# Mutating an antibody Fv against a UPF0033 domain-containing protein

The target is a UPF0033 domain-containing protein from the TACK group.

Target sequence: MSSLKIYKELDLTSSSCAGPIGELSSVIDELRDGEAVKVILGDEATKKDITLWSKKKGLKIVQESQEGSKYVLLISK

Starting Fv, numbered sequentially along each chain: VH: QVQLQESGPGLVKPSQTLSLTCSFSGFSLSEEGYDVGWIRQPSGKGLEWLAYIDWDDDTGYNPSLKSRLTISKDTSKNQVSLKITSVTAADTAVYFCARDSIDPLDYWGQGTLVTVSS VL: DIQMTQSTSSLSASVGDRVTITCRASQRIISNLAWYQQKPGKAVKLLINYASTLQSGVPSRFSGSGSGTDYTLTISSLQQEDFATYFCQQTNSDTVTFGQGTKLEIK

The predicted pose of the binder on its target:
């Protein structure tokens, strides 16, 4: 199957500052080819932080979207 | 632009082998990240996934039908073929081929009707 | 196998109505769900991937939502061209399964 599948959904809407990156890093280490992690964030500042961190780590932001007031990122290796 | 088109025999007698061909353009199975699959739909019923074959020759089959299905590709002709052995009236359906990319089943053919009848 | 159930096989509505079509998975599928539109004589069209992500060229009146096992497709103001059958598909496992479809008929 060539289509990208979500491996895990991380709801980080209640996490602040340092917590979100640590949880995301753990899940990224588990990803295989053809998988992404869905990350749900409560504010734009955290989204920007996660986006910048992902780019520095050489990760791909496959999609960005919003679900109501929440920001959603799909991140793959 | 991506296009897929199914072709098949129209009418097949019970116990025979049904052979279907998907001809496509706008992409190639020599390109990493694509597969082509088959889906069927009996009249007035839902969709049933059958099989796929990818750019790297990996294949997958519907477990309930696996013993009767064979999928293959001819990359140079941009074709994917499906064979279904020992057909019965339950195999009467419209047969679709469709492409998988990063998005699932993002382009489909229009379908071809196959009737299994004596 | 993950079974997908669309409890409503047929739905009648008028142009301008808000329409909701539901799809339930037999187990959690982590938003690995797509919606398709099927019209007679035309190729099936992918509308939504990842439960809520609208495909390019799909009108904004279409939206998707849900999580876990319960997912919905919403058409906010039904148009004449939306007469079609709608299918959900789970992409969570190596075995692809579809809902049985919901036929939307315009009164």
């Amino acid at each position: 199957m060539s289509s990208l599948k979500i491996y895990k959904e991380l709801d980080l809407t209640s996490s602040s500052c340092a917590g979100p990156i640590g949880e995301l890093s753990s899940v990224i280490d588990e990803l295989r080819d053809g998988e992404a992690v869905k990350v749900i964030l409560g504010d734009e500042a955290t989204k920007k932080d996660i986006t910048l961190w992902s780019k520095k780590k050489g990760l791909k932001i496959v999609q960005e979207s919003q679900e109501g007031s929440k920001y959603v990122l799909l991140i793959s290796k | 632009q991506v296009q897929l088109q199914e072709s098949g025999p129209g009418l097949v007698k019970p116990s025979q082998t049904l052979s279907l061909t998907c001809s496509f353009s706008g992409f190639s199975l020599s390109e990493e990240g694509y597969d082509v699959g088959w889906i069927r739909q009996p009249s007035g019923k839902g969709l049933e996934w059958l099989a796929y074959i990818d750019w790297d020759d990996d294949t997958g089959y519907n477990p309930s039908l696996k013993s009767r299905l064979t999928i293959s590709k001819d990359t140079s002709k941009n074709q994917v073929s499906l064979k279904i052995t020992s057909v019965t009236a339950a195999d009467t359906a419209v047969y679709f081929c469709a492409r998988d990319s990063i998005d699932p089943l993002d382009y489909w053919g229009q379908g071809t009707l196959v009737t299994v009848s004596s | 196998d993950i079974q997908m159930t669309q409890s409503t096989s047929s739905l009648s509505a008028s142009v301008g109505d808000r329409v909701t079509i539901t799809c339930r998975a037999s187990q959690r599928i982590i938003s690995n769900l797509a919606w398709y539109q099927q019209k007679p004589g035309k190729a099936v069209k992918l509308l939504i991937n990842y439960a809520s992500t609208l495909q390019s060229g799909v009108p904004s009146r279409f939206s998707g939502s849900g999580s876990g096992t319960d997912y919905t497709l919403t058409i906010s103001s039904l148009q004449q061209e939306d007469f079609a059958t709608y299918f959900c598909q789970q992409t969570n496992s190596d075995t692809v399964t579809f809902g049985q479809g919901t036929k939307l008929e315009i009164k």

Every structure and outcome here comes from a computed prediction of the interface, and none has been confirmed by experiment.

## Mutant 1: heavy-chain Asp35Glu + light-chain Thr53Ser

The starting Fv is the first reference. Its heavy-chain Asp35, in CDR-H1, hydrogen-bonds to the backbone and side chain of target Ser2, while light-chain Thr53, in CDR-L2, hydrogen-bonds to target Gln63 and rests against it.

The pair scores below the reference and is dropped. The mutant cannot be placed reliably on the target. Glutamate may overshoot a short polar contact, or serine may miss threonine's methyl group, but the effects cannot be separated.

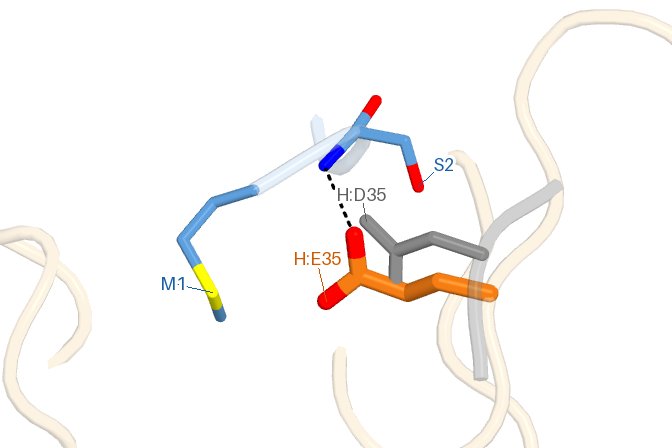
Heavy-chain Asp35Glu near target Met1 and Ser2, with the old side chain gray, the new one orange and target residues blue. Only one of the repeated predictions is pictured each time, with dashes for its possible hydrogen bonds; the text counts only contacts that most of the models share.

## Mutant 2: heavy-chain Pro104Ala

Heavy-chain Pro104 lies in CDR-H3, against target Ser3.

With alanine, predicted affinity falls sharply, so proline stays. No dependable binding geometry emerges. Proline restricts the backbone as well as supplying a contact surface, so its loss probably loosens the loop.

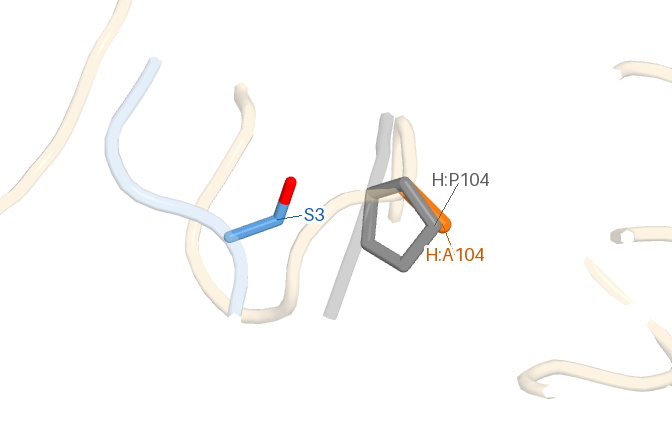
Heavy-chain Pro104Ala beside target Ser3, with the mutant overlaid on the reference pose.

## Mutant 3: heavy-chain Asp54Asn

Heavy-chain Asp54, in CDR-H2, only grazes target Ser2. Asparagine keeps its shape and removes its charge.

The prediction is essentially level, and the mutation is not kept. Asn54 remains just as peripheral. Elsewhere, heavy-chain Asp35 settles against target Met1 and Ser2, and light-chain Ile30 loses contact with target Glu9. The negative charge at heavy-chain 54 seems to matter little.

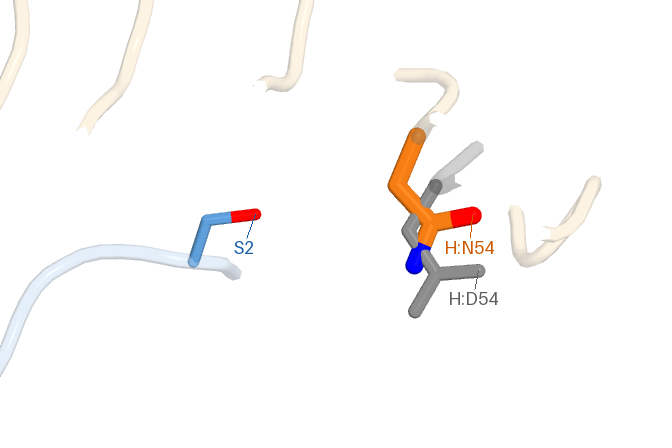
Heavy-chain Asp54Asn with target Ser2.

## Mutant 4: heavy-chain Asp35Lys

This mutation puts a long, positive side chain in place of the heavy-chain aspartate that hydrogen-bonds to target Ser2.

It underperforms in silico, and Asp35 is retained. The modelled complex is too uncertain to give new contacts. A lysine side chain cannot accept hydrogen bonds as a carboxylate does, which probably costs the hold on target Ser2.

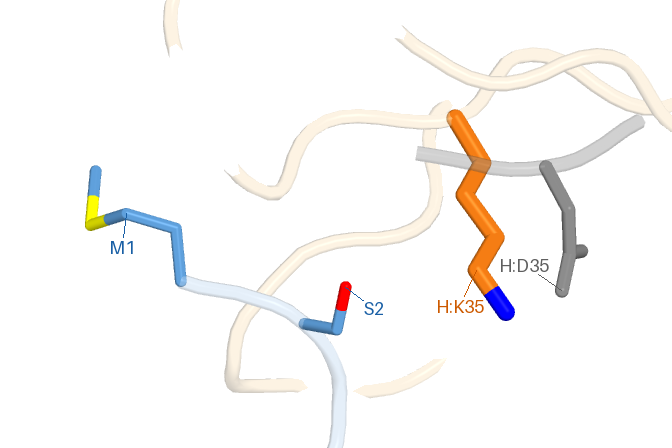
Heavy-chain Asp35Lys next to target Met1 and Ser2.

## Mutant 5: heavy-chain Ser101Val + light-chain Ser31Thr

Heavy-chain Ser101, in CDR-H3, pairs backbone to backbone with target Ser3. Light-chain Ser31, in CDR-L1, hydrogen-bonds to target Glu9 and Lys38.

The mutant comes out far behind in the prediction and is discarded. Its placement is unresolved. Both replacements branch close to the backbone and could crowd sites suited to serine, though either might account for most of the loss.

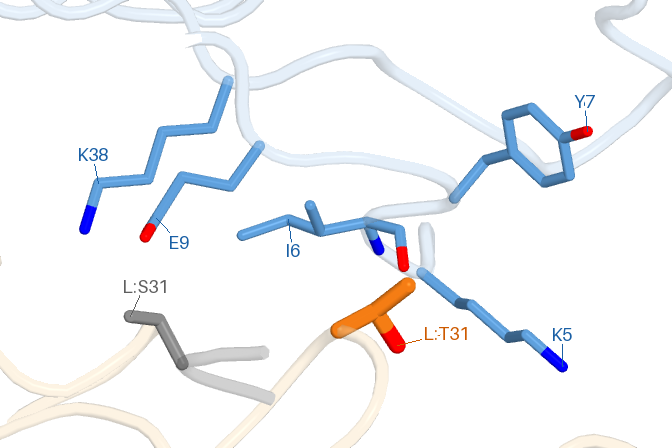
Light-chain Ser31Thr overlaid on the reference pose, among target Lys5, Ile6, Tyr7, Glu9 and Lys38.

## Mutant 6: heavy-chain Ser101Lys

Here heavy-chain Ser101, the backbone partner of target Ser3, changes alone.

Lysine is expected to hurt, so the reference stands. There is no trustworthy pose to inspect. Since lysine could make the same backbone bond in principle, its size or charge is the likelier problem.

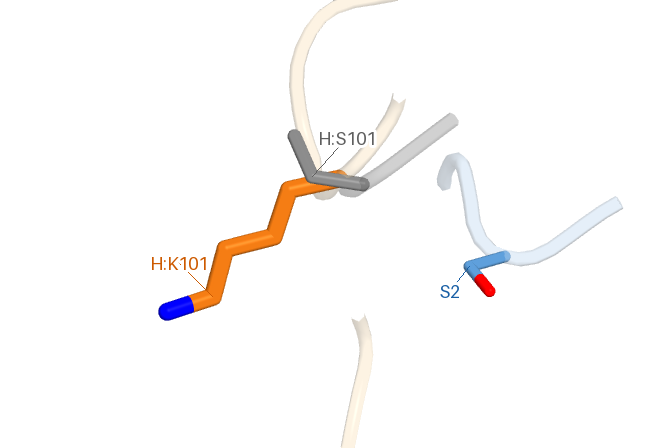
Heavy-chain Ser101Lys near target Ser2.

## Mutant 7: heavy-chain Asp100Ile

Heavy-chain Asp100, in CDR-H3, hydrogen-bonds to target Ser3. Isoleucine offers a branched hydrocarbon instead.

Predicted affinity rises, and this mutant becomes the reference. Ile100 lies against target Met1 and Ser3, and heavy-chain Asp35 gains close contact with target Met1 and Ser2. A nonpolar neighbour probably suits the methionine, and the old hydrogen bond may not have repaid the cost of stripping water from a charged group.

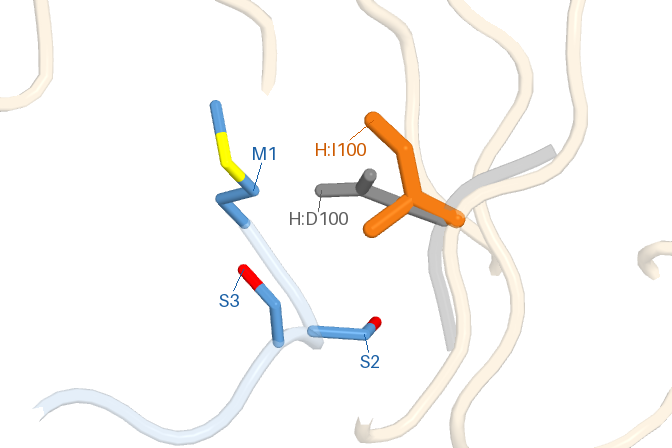
Heavy-chain Asp100Ile with target Met1, Ser2 and Ser3.

## Mutant 8: light-chain Ser31Thr + Asn32Leu

In the new reference, light-chain Ser31 hydrogen-bonds to target Lys38. Its CDR-L1 neighbour Asn32 contacts target Lys5 and Ile6 and hydrogen-bonds to the Ile6 backbone.

The pair scores far below the reference and is set aside. No reliable contacts can be read. Leucine is close to asparagine in size but has no polar group to offer the target backbone. However, Ser31Thr also appears in mutant 5 and may share the blame.

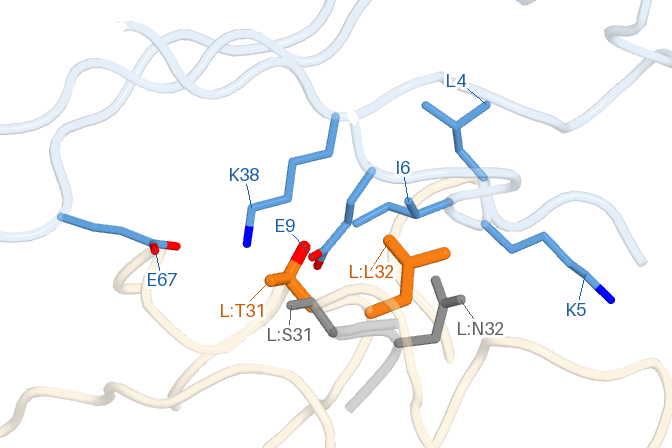
Light-chain Ser31Thr + Asn32Leu overlaid on the reference pose, with target Leu4, Lys5, Ile6, Glu9, Lys38 and Glu67.

## Mutant 9: heavy-chain Asp35Val + Ser101His

Heavy-chain Asp35 now sits against target Met1 and Ser2 while hydrogen-bonding to the latter. Heavy-chain Ser101 still pairs with the backbone of target Ser3.

This combination comes out behind in the prediction and is not carried forward. Val35 keeps only the Met1 contact, and His101 merely brushes target Ser2, Ser3 and Leu4, with the backbone bond gone. Lost hydrogen bonding at either site could explain the decline.

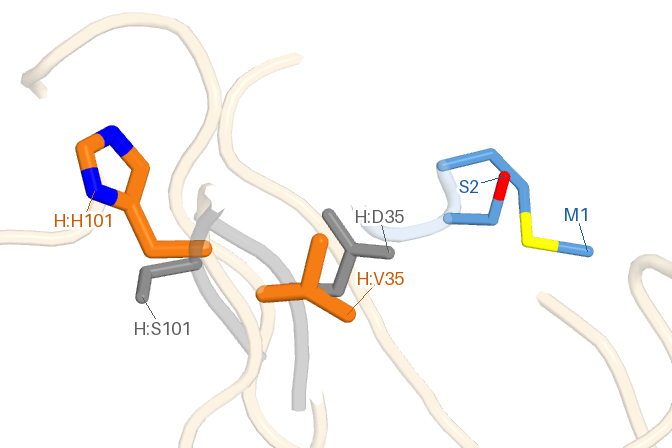
Heavy-chain Asp35Val + Ser101His beside target Met1 and Ser2.

## Mutant 10: light-chain Asn32Asp

Light-chain Asn32 touches target Lys5 and Ile6 and bonds to the Ile6 backbone. Aspartate has nearly the same shape, with a carboxylate replacing the amide.

Predicted affinity falls steeply, so Asn32 stays. The pose is uncertain, but one plausible reading is that the amide donates a hydrogen bond to the target backbone. Neither aspartate nor the leucine of mutant 8 can do that with its side chain.

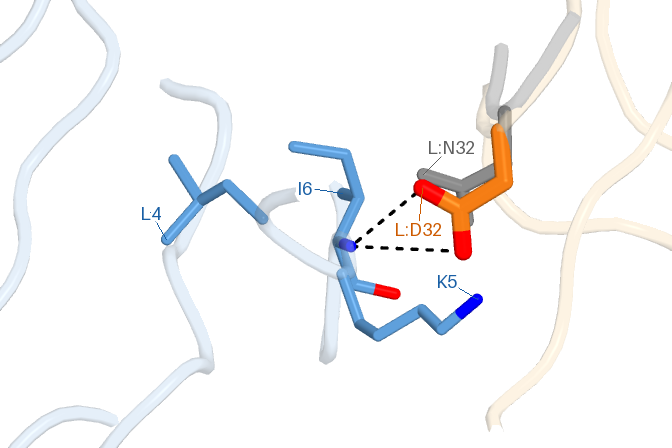
Light-chain Asn32Asp with target Leu4, Lys5 and Ile6.

## Mutant 11: heavy-chain Asp54Arg + Asp103Tyr

Both heavy-chain aspartates make only glancing contact, Asp54 with target Ser2 and Asp103, in CDR-H3, with target Ser3.

The mutant outperforms the reference in silico and replaces it, carrying both mutations forward. Tyr103 rests on target Gln63, Arg54 only skims target Met1 and Ser2, and light-chain Ser52 gains close contact with target Glu67. The ring's reach to a target strand is an appealing explanation, but the pair also shifts the charge considerably, and neither mutation is tested alone.

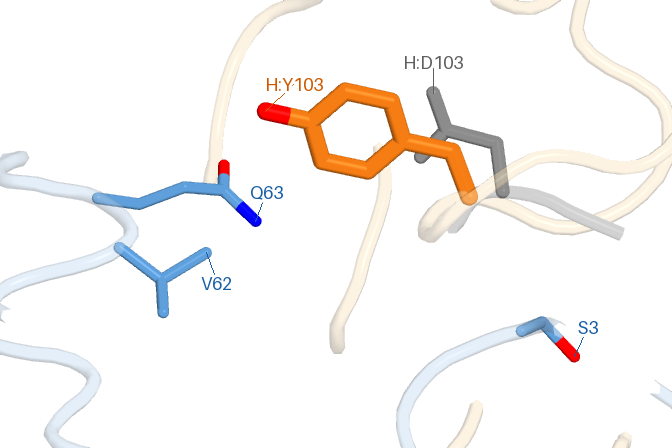
Heavy-chain Asp103Tyr with target Ser3, Val62 and Gln63.

## Mutant 12: heavy-chain Ser101Arg + Tyr103Trp

Two CDR-H3 residues grow here: Ser101, bonded to the backbone of target Ser3, and Tyr103, which lies on target Gln63.

Together they are expected to hurt badly, and neither is kept. Arg101 preserves the backbone bond, but Trp103 leaves Gln63 and only grazes target Ser3. Light-chain Ser52 also loses its packing against target Glu67. The larger ring may fit poorly, although every earlier mutant that replaces Ser101 also falls behind, so arginine is suspect too.

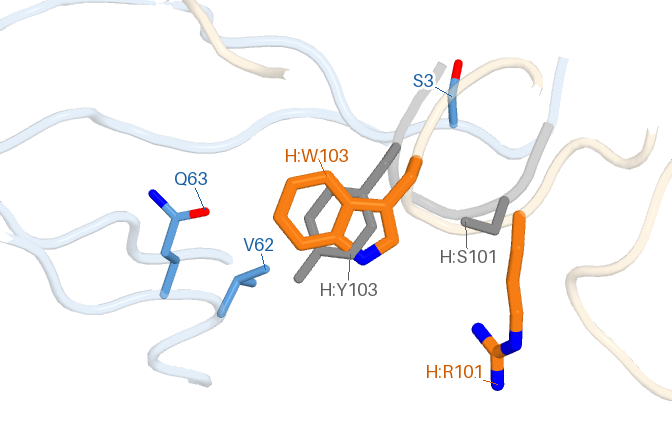
Heavy-chain Ser101Arg + Tyr103Trp near target Ser3, Val62 and Gln63.

## Mutant 13: light-chain Ser31Tyr

In the current reference, light-chain Ser31 hydrogen-bonds to target Glu9 and Lys38 and sits snugly against the lysine.

Tyrosine scores below serine, leaving the reference unchanged. Tyr31 contacts both target residues and still bonds to Glu9, but the bond to Lys38 disappears. Light-chain Ile30 and Ser52 also lose their packing against target Lys8 and Glu67, respectively. The site seems to favor a compact hydroxyl side chain that leaves its neighbours undisturbed.

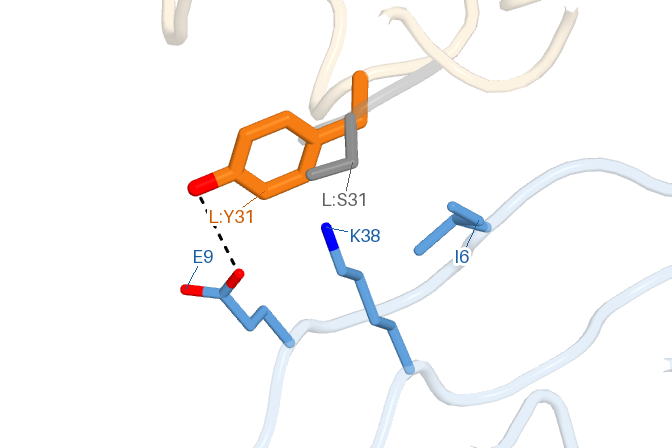
Light-chain Ser31Tyr with target Ile6, Glu9 and Lys38.

## Mutant 14: heavy-chain Tyr103Gly

This mutation removes the heavy-chain side chain that meets target Gln63.

The mutant underperforms by a wide margin in silico, so Tyr103 remains. Gly103 has only faint contact with target Ser2, Ser3 and Leu4. Light-chain Tyr50 picks up contact with Gln63, but heavy-chain Ile100 and Pro104 come away from target Ser3, and heavy-chain Ser101 loses its backbone bond. Glycine's flexibility probably unsettles CDR-H3, so the loss may reflect more than the missing ring.

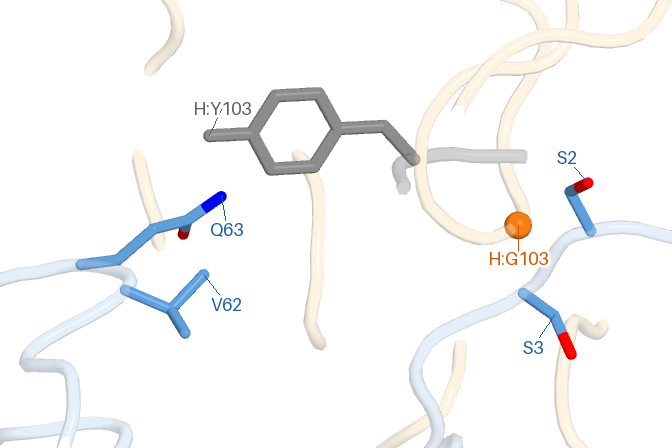
Heavy-chain Tyr103Gly with target Ser2, Ser3, Val62 and Gln63.

## Mutant 15: heavy-chain Tyr34Trp

Heavy-chain Tyr34, in CDR-H1, makes only marginal contact with target Ser2.

Tryptophan comes out far behind in the prediction and is rejected. The mutant has no well-defined pose, and the old contacts do not explain the result. The larger ring might disturb the antibody's own loops next to heavy-chain Asp35.

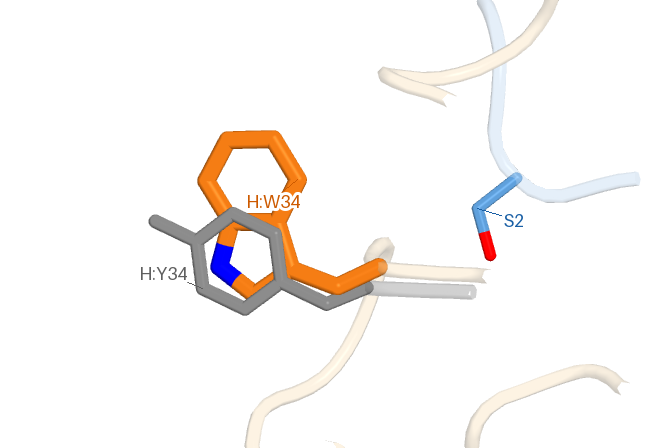
Heavy-chain Tyr34Trp overlaid on the reference pose, near target Ser2.

## Mutant 16: light-chain Asn92Tyr

Light-chain Asn92, in CDR-L3, hydrogen-bonds through its backbone to target Lys5.

Tyrosine is expected to help, and the mutant becomes the reference. Tyr92 keeps the backbone bond and also lies against Lys5. An aromatic ring is a good partner for lysine's long side chain, so the gain likely comes from added surface with no bond sacrificed.

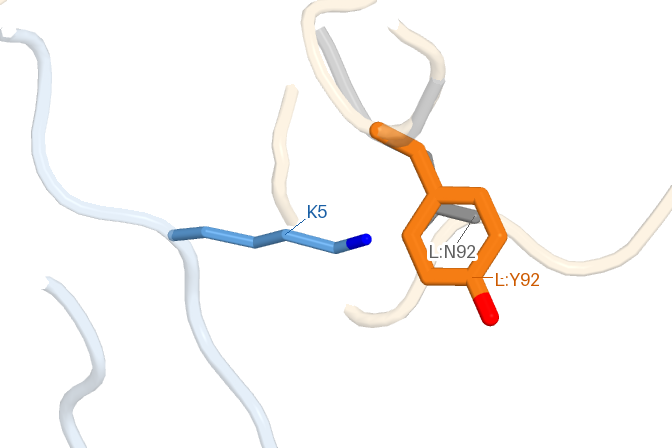
Light-chain Asn92Tyr beside target Lys5.

## Mutant 17: light-chain Tyr50Ser

Light-chain Tyr50, in CDR-L2, hydrogen-bonds to the backbone of target Leu4 and nestles against target Leu4, Ile6 and Leu74.

Serine scores far below the reference, and tyrosine is retained. The prediction yields no credible arrangement of the complex. Serine has a hydroxyl too, but is probably too short to reach the same backbone or cover that hydrophobic patch.

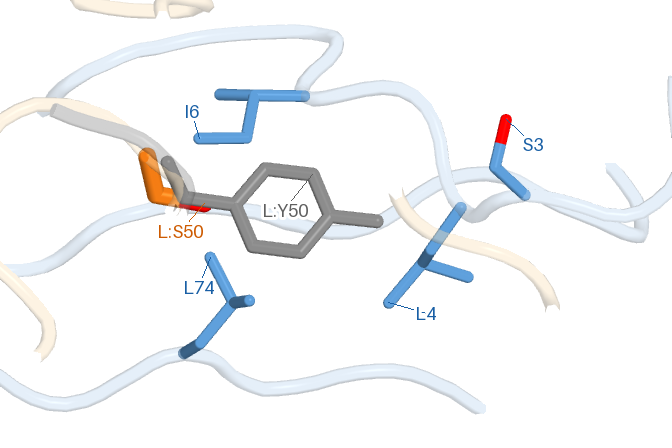
Light-chain Tyr50Ser overlaid on the reference pose, with target Ser3, Leu4, Ile6 and Leu74.

## The final design

The best design is mutant 16, which carries heavy-chain Asp54Arg + Asp100Ile + Asp103Tyr and light-chain Asn92Tyr. It comes out far ahead of the start in the prediction, with moderate confidence in the modelled interface.

Final Fv: VH: QVQLQESGPGLVKPSQTLSLTCSFSGFSLSEEGYDVGWIRQPSGKGLEWLAYIRWDDDTGYNPSLKSRLTISKDTSKNQVSLKITSVTAADTAVYFCARISIYPLDYWGQGTLVTVSS VL: DIQMTQSTSSLSASVGDRVTITCRASQRIISNLAWYQQKPGKAVKLLINYASTLQSGVPSRFSGSGSGTDYTLTISSLQQEDFATYFCQQTYSDTVTFGQGTKLEIK

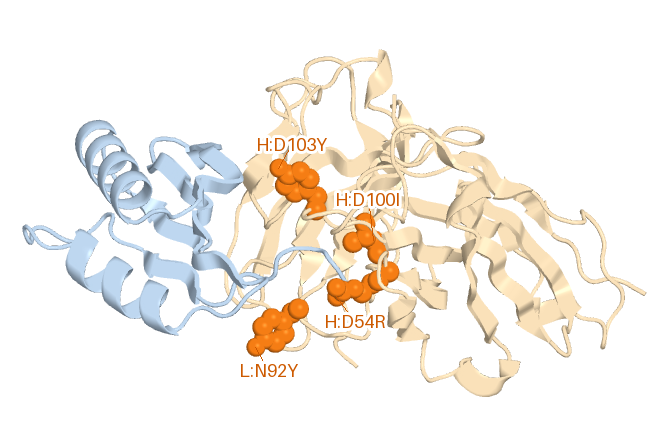
The whole final complex, with the target pale blue, the binder pale orange and side chains that differ from the start as orange spheres.

## What this target wants from a binder

The predictions favor a binder that holds the target's N-terminal segment, Met1 to Ile6, through hydrogen bonds to its backbone. Heavy-chain Asp35 supplies a short acceptor for target Ser2, while the backbones of heavy-chain Ser101 and Ile102 pair with target Ser3 and Leu4. Light-chain Tyr50 bonds to target Leu4 while covering a hydrophobic patch, and light-chain Asn32 offers a neutral amide to target Ile6. Serine at heavy-chain 101 and proline at 104 are preferred, probably because they preserve the fit of CDR-H3.

Around that core, the predictions favor a nonpolar side chain at heavy-chain 100 beside target Met1, and tyrosine at light-chain 92 against target Lys5. On the target's strands, they favor a small hydroxyl side chain at light-chain 31 for Glu9 and Lys38, and tyrosine at heavy-chain 103 for Gln63. That tyrosine's advantage over aspartate is seen only together with Arg54, at an apparently tolerant heavy-chain position.

The predictions argue against bulk at heavy-chain 101 or light-chain 31, tryptophan at heavy-chain 34, added flexibility in CDR-H3, replacing heavy-chain Asp35 and shrinking light-chain Tyr50. Similar shape is no guarantee either: light-chain Asn32Asp hardly changes the side chain's outline, yet it sharply lowers predicted affinity.